Engineer: What is the target?

Analyst: An Hpt domain-containing protein from Rhodobacterales. The site is a helical surface with a hydrophobic middle and acidic flanks.

Engineer: The target sequence is: MMNEQMIPGIGRIRARFLEMLPDRLNELEDFFAEMQEDSLDMEALDQSQGILHKIAGTAGTLGLQELGDMARTCENNIVGLMKNGTPDLEQVFIDLGRFFAIAEEALEDWPVAQAKYA

The starting nanobody, numbered sequentially rather than by an antibody scheme, is: QVQLQESGGGLVQAGGSLRLSCAASGNISRVYVMGWYRQAPGKERELVAGIVTRGVTYYADSVKGRFTISRDNAKNTVYLQMNSLKPEDTAVYYCAVDDPLADNLLGSDTYWGQGTQVTVSS

Computed backbone of the complex, before any changes:
């Protein structure tokens, strides 16, 4: 809904968010690197849903709606896995892969958006 | 469109090994999620192993420790190394590719191969 070009300072906030995003992706990658259905690491899942919660809560207001929506989906899946075993780790894995793809595209587009505010 | 070609299936005795390959071709720039599914007669298709672009892997409990998924990004190819095969592994194995960034008029972002038969004799 917000037009990033019409709101002073939003570009700097988005640039900071994107600057930090690779570290968040690395953390998520590390938490899931050895995750297995029969030996779920509940602390890794909890930290992962927290990372995704923050992304889901902020990305849309920064003009990164698709990233925020996918982060919300992944967050909900992880919470469900932790509470109920539903969805299972398979679904969590698939949607996390989709989240990574969307996040990496946002990072590839950033140099163009950065030039507008430099 | 994306085309997937599986190979490497066949008949093997229990305890043996097979290596499946899946080469992706067509209108693709980057494959984000690749996986192997299998379907035995009378059963639903299940995900056996998957790999995403950042290298995170998934394995079904029934194949953990016996199967290894890997990919060669230069060839757009994913492999499934299947060791210590059991009669229960008998199924048609399908390669699947998920590209959530695809602009597809048909509305599908998952592509499937035609399948390769794996038969494990006791």
């Amino acid at each position: 809904m917000m037009n990033e070009q019409m709101i002073p300072g939003i570009g700097r906030i988005r640039a900071r968010f994107l600057e930090m995003l690779p570290d968040r992706l690395n953390e998520l990658e590390d938490f899931f690197a050895e995750m297995q259905e029969d030996s779920l690491d509940m602390e890794a899942l909890d930290q992962s849903q927290g990372i995704l919660h923050k992304i889901a809560g902020t990305a849309g207001t920064l003009g990164l709606q698709e990233l925020g929506d996918m982060a919300r989906t992944c967050e909900n899946n992880i919470v469900g896995l932790m509470k109920n075993g539903t969805p299972d780790l398979e679904q969590v894995f698939i949607d996390l892969g989709r989240f990574f793809a969307i996040a990496e595209e946002a990072l590839e587009d950033w140099p163009v958006a950065q030039a507008k505010y430099a | 469109q994306v085309q997937l070609q599986e190979s490497g299936g066949g008949l093997v005795q229990a305890g043996g090994s097979l290596r499946l390959s899946c080469a992706a071709s067509g209108n693709i720039s980057r494959v984000y999620v690749m996986g192997w599914y299998r379907q035995a007669p009378g059963k639903e298709r299940e995900l056996v192993a998957g790999i995403v672009t950042r290298g995170v892997t998934y394995y079904a409990d029934s194949v953990k420790g016996r199967f290894t998924i890997s990919r060669d990004n230069a060839k757009n190819t994913v492999y499934l190394q299947m060791n210590s095969l059991k009669p229960e592994d008998t199924a048609v194995y399908y390669c699947a590719v998920d590209d959530p960034l695809a602009d597809n008029l048909l509305g599908s972002d998952t592509y499937w191969g035609q399948g390769t038969q794996v038969t494990v004799s006791s």

How do they meet?

Analyst: All structures and binding effects here are computed, with no assay behind them. The binder's CDR2 covers the target's Phe93, Gly97 and Phe100, while its Arg54 forms salt bridges with the target's Glu29 and Glu104.

Engineer: My colleague expects weaker binding with proline in place of Thr53 in CDR2 and alanine in place of Leu105 in CDR3. Do you agree?

Analyst: No, predicted binding is stronger, and this becomes the parent sequence. Thr53 only grazes the target's Glu104, whereas proline rests on its Ala101 and may stiffen the loop. Position 105 makes no lasting contact either way, though the mutations' effects cannot be separated.

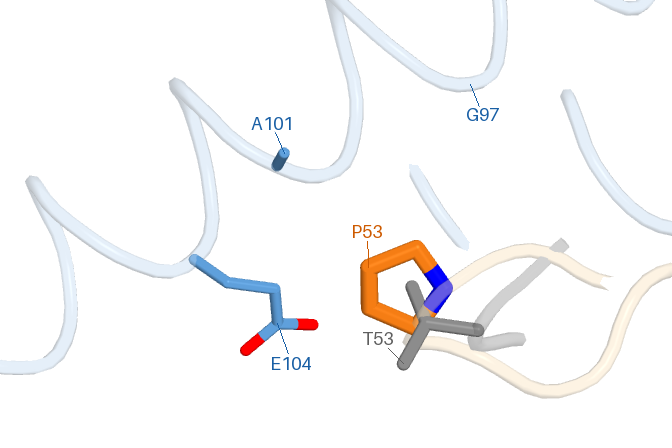
Proline in place of Thr53 (old side chain gray, new orange), with the target's Gly97, Ala101 and Glu104 in blue. In every panel, a dashed line is a polar contact in that particular model; a bond that most other predictions lack is treated as absent in the text.

Engineer: Which way does affinity move with arginine in place of Tyr58 in CDR2 and aspartate in place of Asn104 in CDR3?

Analyst: Sharply downward, by prediction, with no reliable pose. Tyr58 lies against the target's Glu90 and Phe93, while Asn104 has no stable contact, so I suspect the lost aromatic ring.

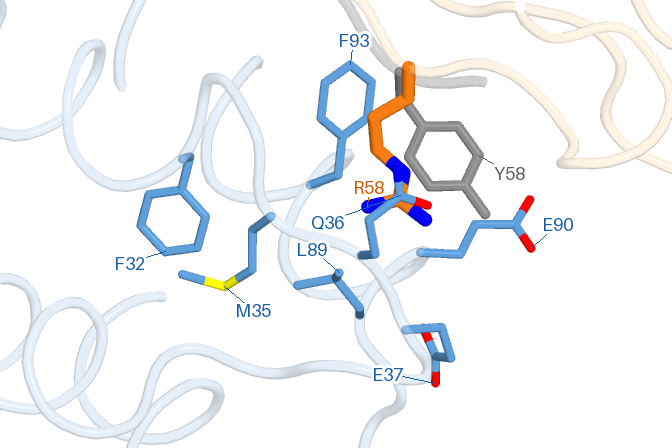
Arginine in place of Tyr58, near the target's Leu89, Glu90 and Phe93.

Engineer: Is it a poorer binder with isoleucine in place of Val31 in CDR1, arginine in place of Tyr58 and asparagine in place of Pro100 in CDR3?

Analyst: Yes, it is predicted to be poorer. Arginine keeps tyrosine's contacts and adds a salt bridge to the target's Glu37. However, asparagine gives up proline's packing on the target's Arg98, Ala101 and Ile102, which may outweigh that, and position 31 loses a faint contact.

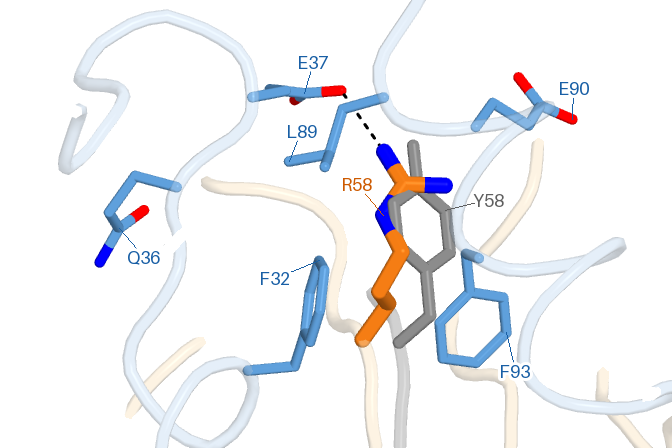
Arginine in place of Tyr58, near the target's Glu37, Glu90 and Phe93.

Engineer: Should I prioritize aspartate in place of Gly50 and glutamate in place of Ile51, both in CDR2?

Analyst: No, expected binding falls steeply and the placement is uncertain. Both original residues skim the target's Phe93, and acids probably suit that hydrophobic neighborhood badly.

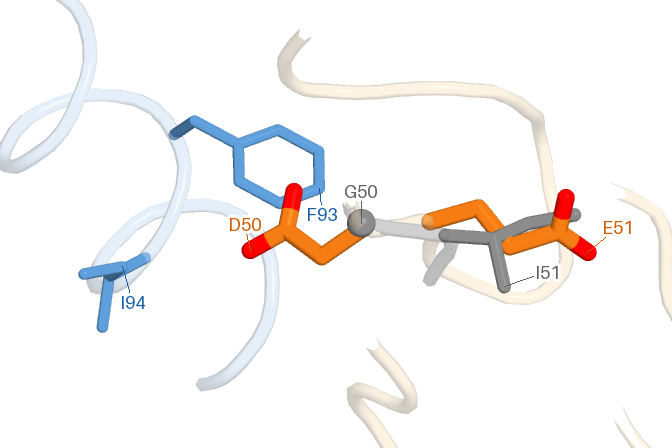
Aspartate in place of Gly50 and glutamate in place of Ile51, overlaid on the parent's pose by the target's Phe93 and Ile94.

Engineer: Is my colleague right that tyrosine in place of Val56 and leucine in place of Tyr59, around CDR2's end, weaken binding?

Analyst: Yes, greatly, in the prediction, and no dependable pose emerges. Val56 fits against the target's Glu29 and Phe32, where tyrosine may be too large. The binder's Tyr59 makes a backbone hydrogen bond to the target's Gln36, which could also be disturbed.

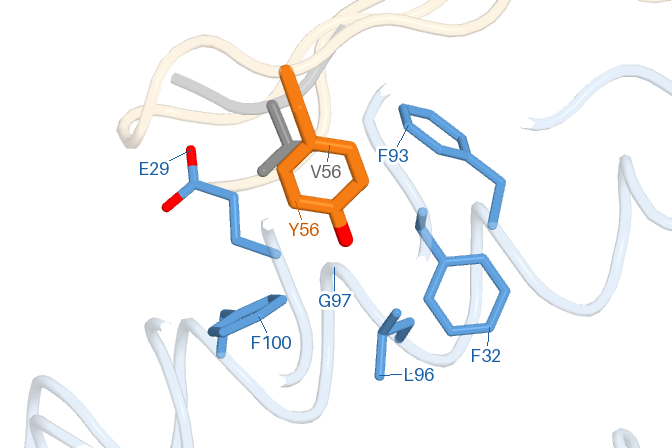
Tyrosine in place of Val56, near the target's Glu29, Phe32 and Phe93.

Engineer: Predict the shift for lysine in place of Arg54, alanine in place of Val56 and tryptophan in place of Tyr58, all in CDR2.

Analyst: Affinity likely drops a long way, and the pose is unresolved. Besides its salt bridges, Arg54 hydrogen-bonds to the target's Asn26 and lies along its Leu25 and Phe100. Lysine keeps the charge but lacks the broad guanidinium group. The other mutations alter packing residues, so blame may be shared.

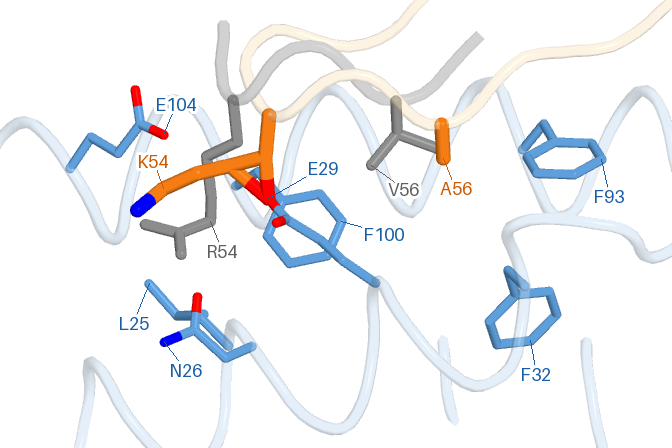
Lysine in place of Arg54 and alanine in place of Val56, near the target's Asn26, Glu29, Phe32 and Glu104.

Engineer: Does phenylalanine in place of both Tyr32 and Val33 in CDR1 make a poorer binder?

Analyst: Yes, computed binding is weaker. The binder's position 32 goes from brushing the target's Ala101 to contacting its Ile94, Gly97 and Arg98, while position 33 moves from the target's Gly97 to its Phe93 and Ile94. These reasonable contacts leave the loss unexplained.

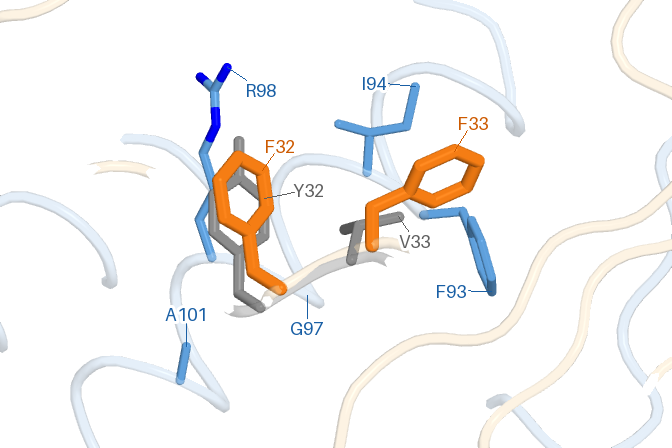
Phenylalanine in place of Tyr32 and Val33, near the target's Phe93, Ile94, Gly97 and Arg98.

Engineer: Is serine in place of Tyr58, with alanine in place of Ser108 in CDR3, worth prioritizing?

Analyst: No, predicted binding is far weaker, without a trustworthy pose. Ser108 has no persistent contact, so the likelier cause is that little serine cannot cover the target's Glu90 and Phe93 as tyrosine does.

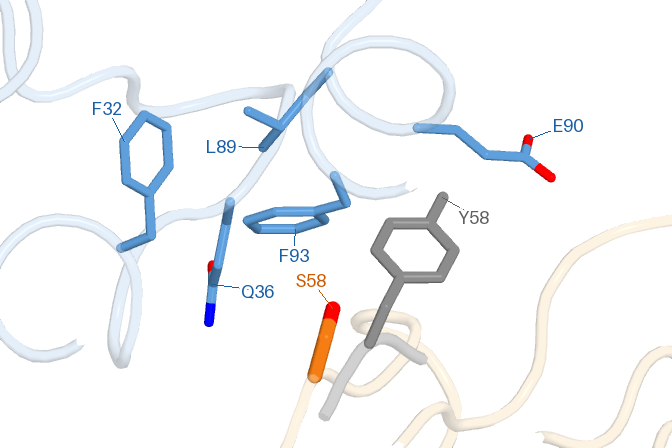
Serine in place of Tyr58, near the target's Leu89, Glu90 and Phe93.

Engineer: My colleague thinks arginine in place of Ile51 and lysine in place of Pro100 lower affinity. Do they?

Analyst: The prediction says so. Position 51 still just reaches the target's Phe93, but lysine loses proline's contacts with the target's Arg98, Ala101 and Ile102. Losing that compact, rigid residue may be the cost.

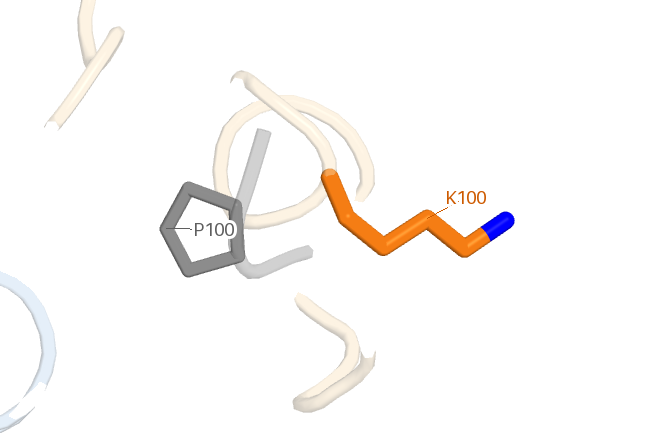
Lysine in place of Pro100, with the parent overlaid on the new pose and no target residue close enough to draw.

Engineer: Where does affinity go with phenylalanine in place of Tyr32 and isoleucine in place of Asp98 in CDR3?

Analyst: Likely upward, making this the parent sequence. The binder's position 98 trades a salt bridge with the target's Arg98 for packing on its Ile94, and the binder's Asp109 takes over the bridge. Position 32 loses its faint contact. The gain plausibly comes from covering hydrophobic surface while the charge stays paired.

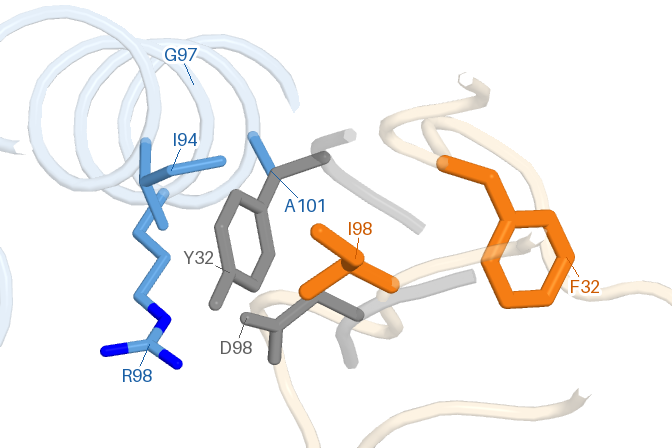
Isoleucine in place of Asp98 and phenylalanine in place of Tyr32, near the target's Ile94, Gly97 and Arg98.

Engineer: Is the design with asparagine in place of Gly50 and tyrosine in place of Ile51 a poorer binder?

Analyst: Much poorer, as modelled. Both lose their light touch on the target's Phe93, and asparagine merely brushes its Ile94. Hydrogen bonds to the target's Gln36 disappear too, suggesting that the added bulk shifts CDR2.

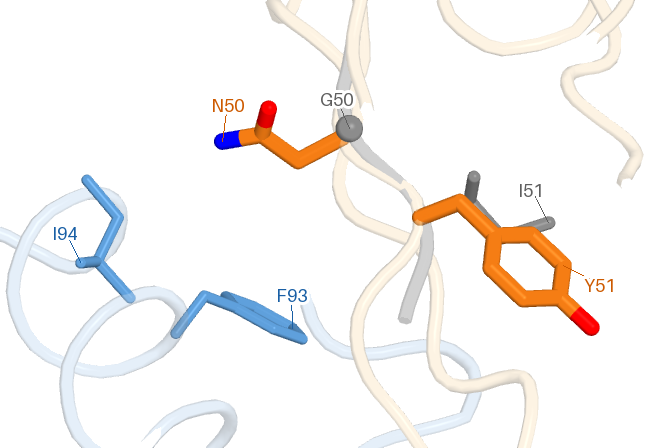
Asparagine in place of Gly50 and tyrosine in place of Ile51, near the target's Phe93 and Ile94.

Engineer: Should I prioritize isoleucine in place of Val52 in CDR2, with threonine in place of Asp99 and glutamine in place of Gly107 in CDR3?

Analyst: Yes, predicted binding rises, so these carry forward. Isoleucine meets the same target residues as valine, Phe93, Gly97 and Phe100, perhaps filling the space better. Position 99 stays clear, glutamine grazes the target's Arg98, and the binder's Phe32 settles onto the target's Gly97 and Arg98. No single mutation can take the credit.

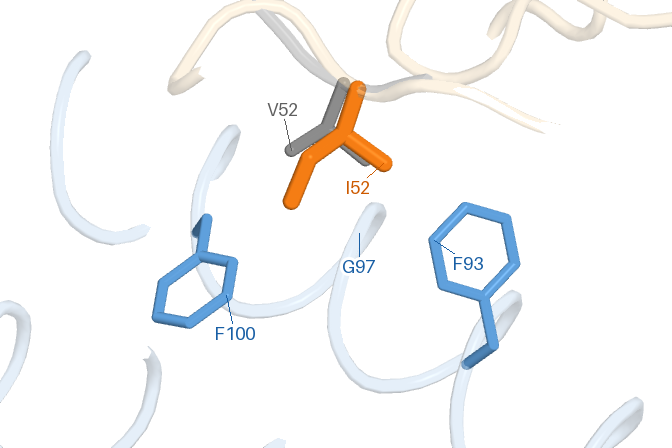
Isoleucine in place of Val52, near the target's Phe93, Gly97 and Phe100.

Engineer: My colleague predicts poorer binding with phenylalanine in place of Val33 and glycine in place of Leu106 in CDR3. Is that so?

Analyst: No, computed binding strengthens, and this is the new parent sequence. Position 33 extends from the target's Phe93 to its Ile94. Glycine abandons leucine's contacts with the target's Asp69 and Met70, barely reaching its Arg98, while CDR2 gains hydrophobic packing. Phe33 appeared in a weaker design earlier, so its value may depend on its neighbors.

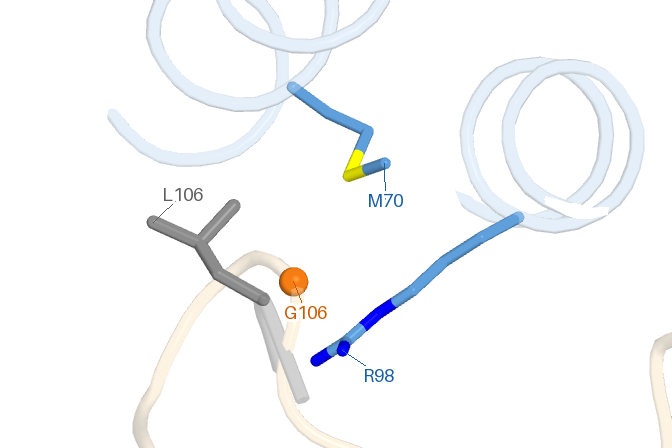
Glycine in place of Leu106, with the parent overlaid on the new pose, near the target's Met70 and Arg98.

Engineer: Which direction do you expect from tyrosine in place of the binder's Phe32 and leucine in place of Ala105?

Analyst: Neither; affinity is likely about unchanged, and the parent sequence stays. Tyrosine retains the target's Gly97 and Arg98 but not its Ile94, and leucine loses alanine's slight contact with that arginine. Both reversions seem tolerated.

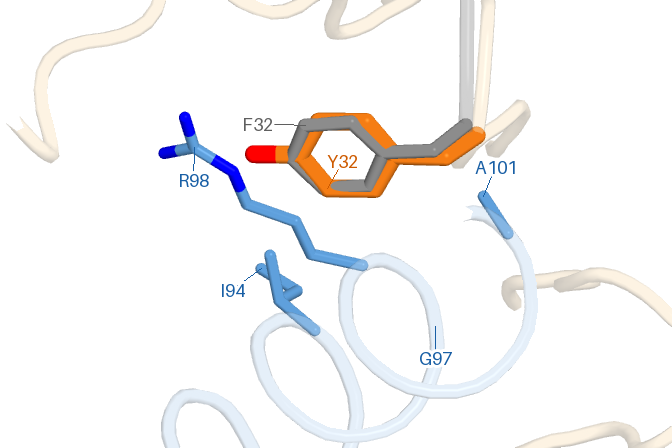
Tyrosine in place of the binder's Phe32, near the target's Ile94, Gly97 and Arg98.

Engineer: Do threonine in place of the binder's Phe32 and valine in place of Ile51 give a poorer binder?

Analyst: No, a roughly equivalent one by prediction, so neither is kept. Threonine retains only the target's Arg98, and valine skims its Phe93 as isoleucine does. A ring at position 32 appears dispensable, though new hydrogen bonds to the target's Glu37 and Glu90 may compensate.

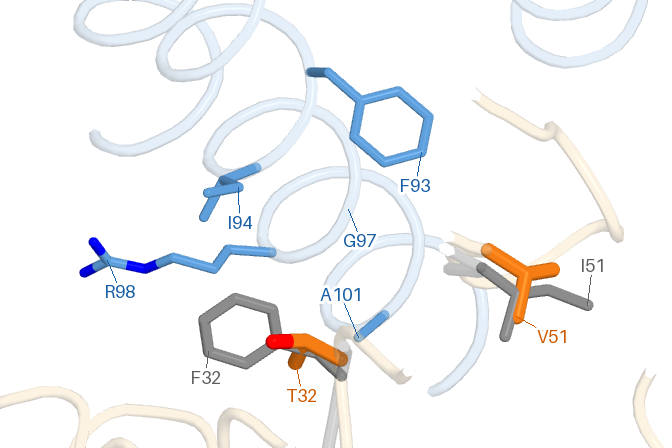
Threonine in place of the binder's Phe32 and valine in place of Ile51, near the target's Phe93, Ile94 and Arg98.

Engineer: Would you prioritize phenylalanine in place of Arg30 in CDR1 and glycine in place of Ile52?

Analyst: No, expected binding drops heavily, leaving no credible pose. Arg30 hardly reaches the target's Glu66, but Ile52 sits among its Phe93, Leu96, Gly97 and Phe100. Glycine probably leaves a hole in the interface's center.

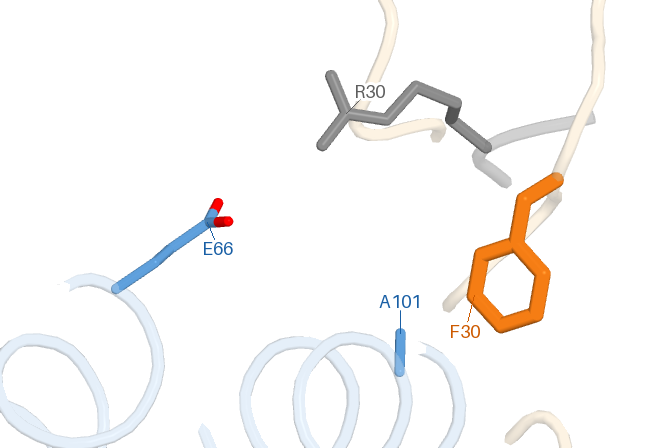
Phenylalanine in place of Arg30, overlaid on the parent's pose, near the target's Glu66 and Ala101.

Engineer: My colleague expects a loss from tryptophan in place of both Phe33 and Tyr58, plus tyrosine in place of Leu101 in CDR3. Your opinion?

Analyst: The prediction agrees, and the loss is large. Position 33 keeps its partners and position 101 remains disengaged. At position 58, tryptophan holds the target's Leu89 and Phe93 but loses its Gln36 and Glu90. The larger rings may fit less snugly.

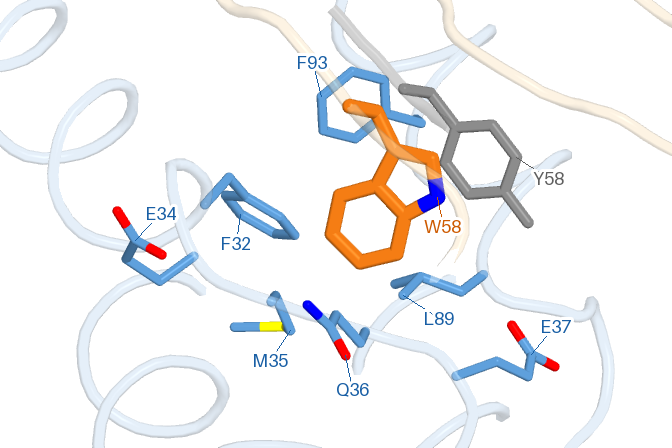
Tryptophan in place of Tyr58, near the target's Gln36, Leu89 and Phe93.

Engineer: How does affinity shift with lysine in place of both Gly50 and Thr57 in CDR2, and leucine in place of Pro100?

Analyst: It likely falls far. Lys50 reaches the target's Glu90 and Phe93, and leucine leans more on its Arg98 than proline does. But the binder's Phe33 loses the target's Phe93, and Thr57's backbone hydrogen bond to the target's Gln36 goes. A side chain at position 50 may crowd the interface.

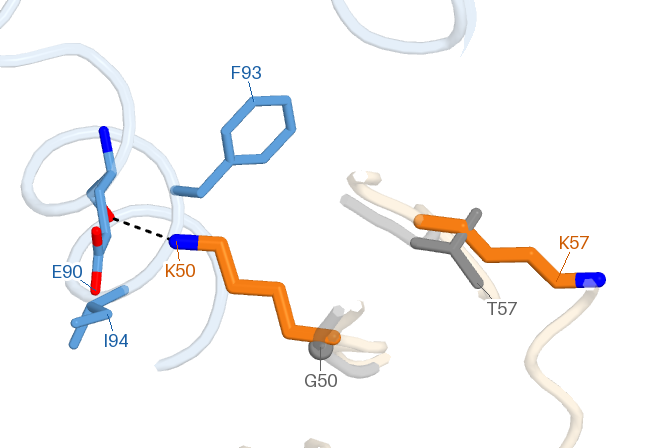
Lysine in place of Gly50 and Thr57, near the target's Glu90, Phe93 and Ile94.

Engineer: Is binding poorer with tyrosine in place of Thr57 and aspartate in place of Asn104?

Analyst: No, it is predicted to be comparable, and the parent sequence stands. Tyrosine exchanges the bond to the target's Gln36 for a light touch on its Phe93, while position 104 still grazes its Arg98. This tolerance supports suspecting position 58 in the earlier design containing Asp104.

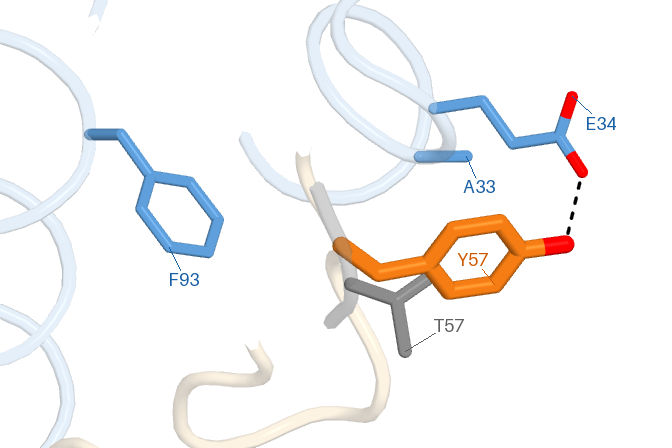
Tyrosine in place of Thr57, near the target's Ala33, Glu34 and Phe93.

Engineer: Which design is best overall?

Analyst: The one carrying Phe32, Phe33, Ile52, Pro53, Ile98, Thr99, Ala105, Gly106 and Gln107. It has a confidently modelled interface and is predicted to bind far better than the start.

Its sequence is: QVQLQESGGGLVQAGGSLRLSCAASGNISRVFFMGWYRQAPGKERELVAGIIPRGVTYYADSVKGRFTISRDNAKNTVYLQMNSLKPEDTAVYYCAVITPLADNAGQSDTYWGQGTQVTVSS

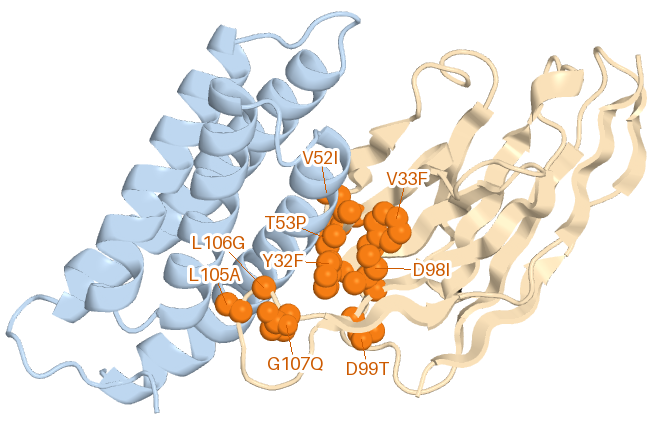
The final complex, with the target pale blue, the binder pale orange and side chains differing from the start as orange spheres.

Engineer: What does this target want from a binder?

Analyst: The predictions favor hydrophobic cover over the target's Phe93, Ile94, Gly97 and Phe100, supplied by the binder's Ile52, Pro53, Phe33 and Ile98. Around that center, they favor arginine at binder position 54 between the target's Glu29 and Glu104, compact valine at 56, and tyrosine at 58 against the target's Leu89, Glu90 and Phe93. Binder positions 32, 57, 104 and 105 appear more forgiving.

Since the mutations come in groups, each preference is an inference. The predictions argue against adding a side chain at the binder's Gly50, putting charge or bulk at 51, emptying 52, or replacing its Tyr58 or Pro100, even when the replacement offers a new salt bridge or extra contact.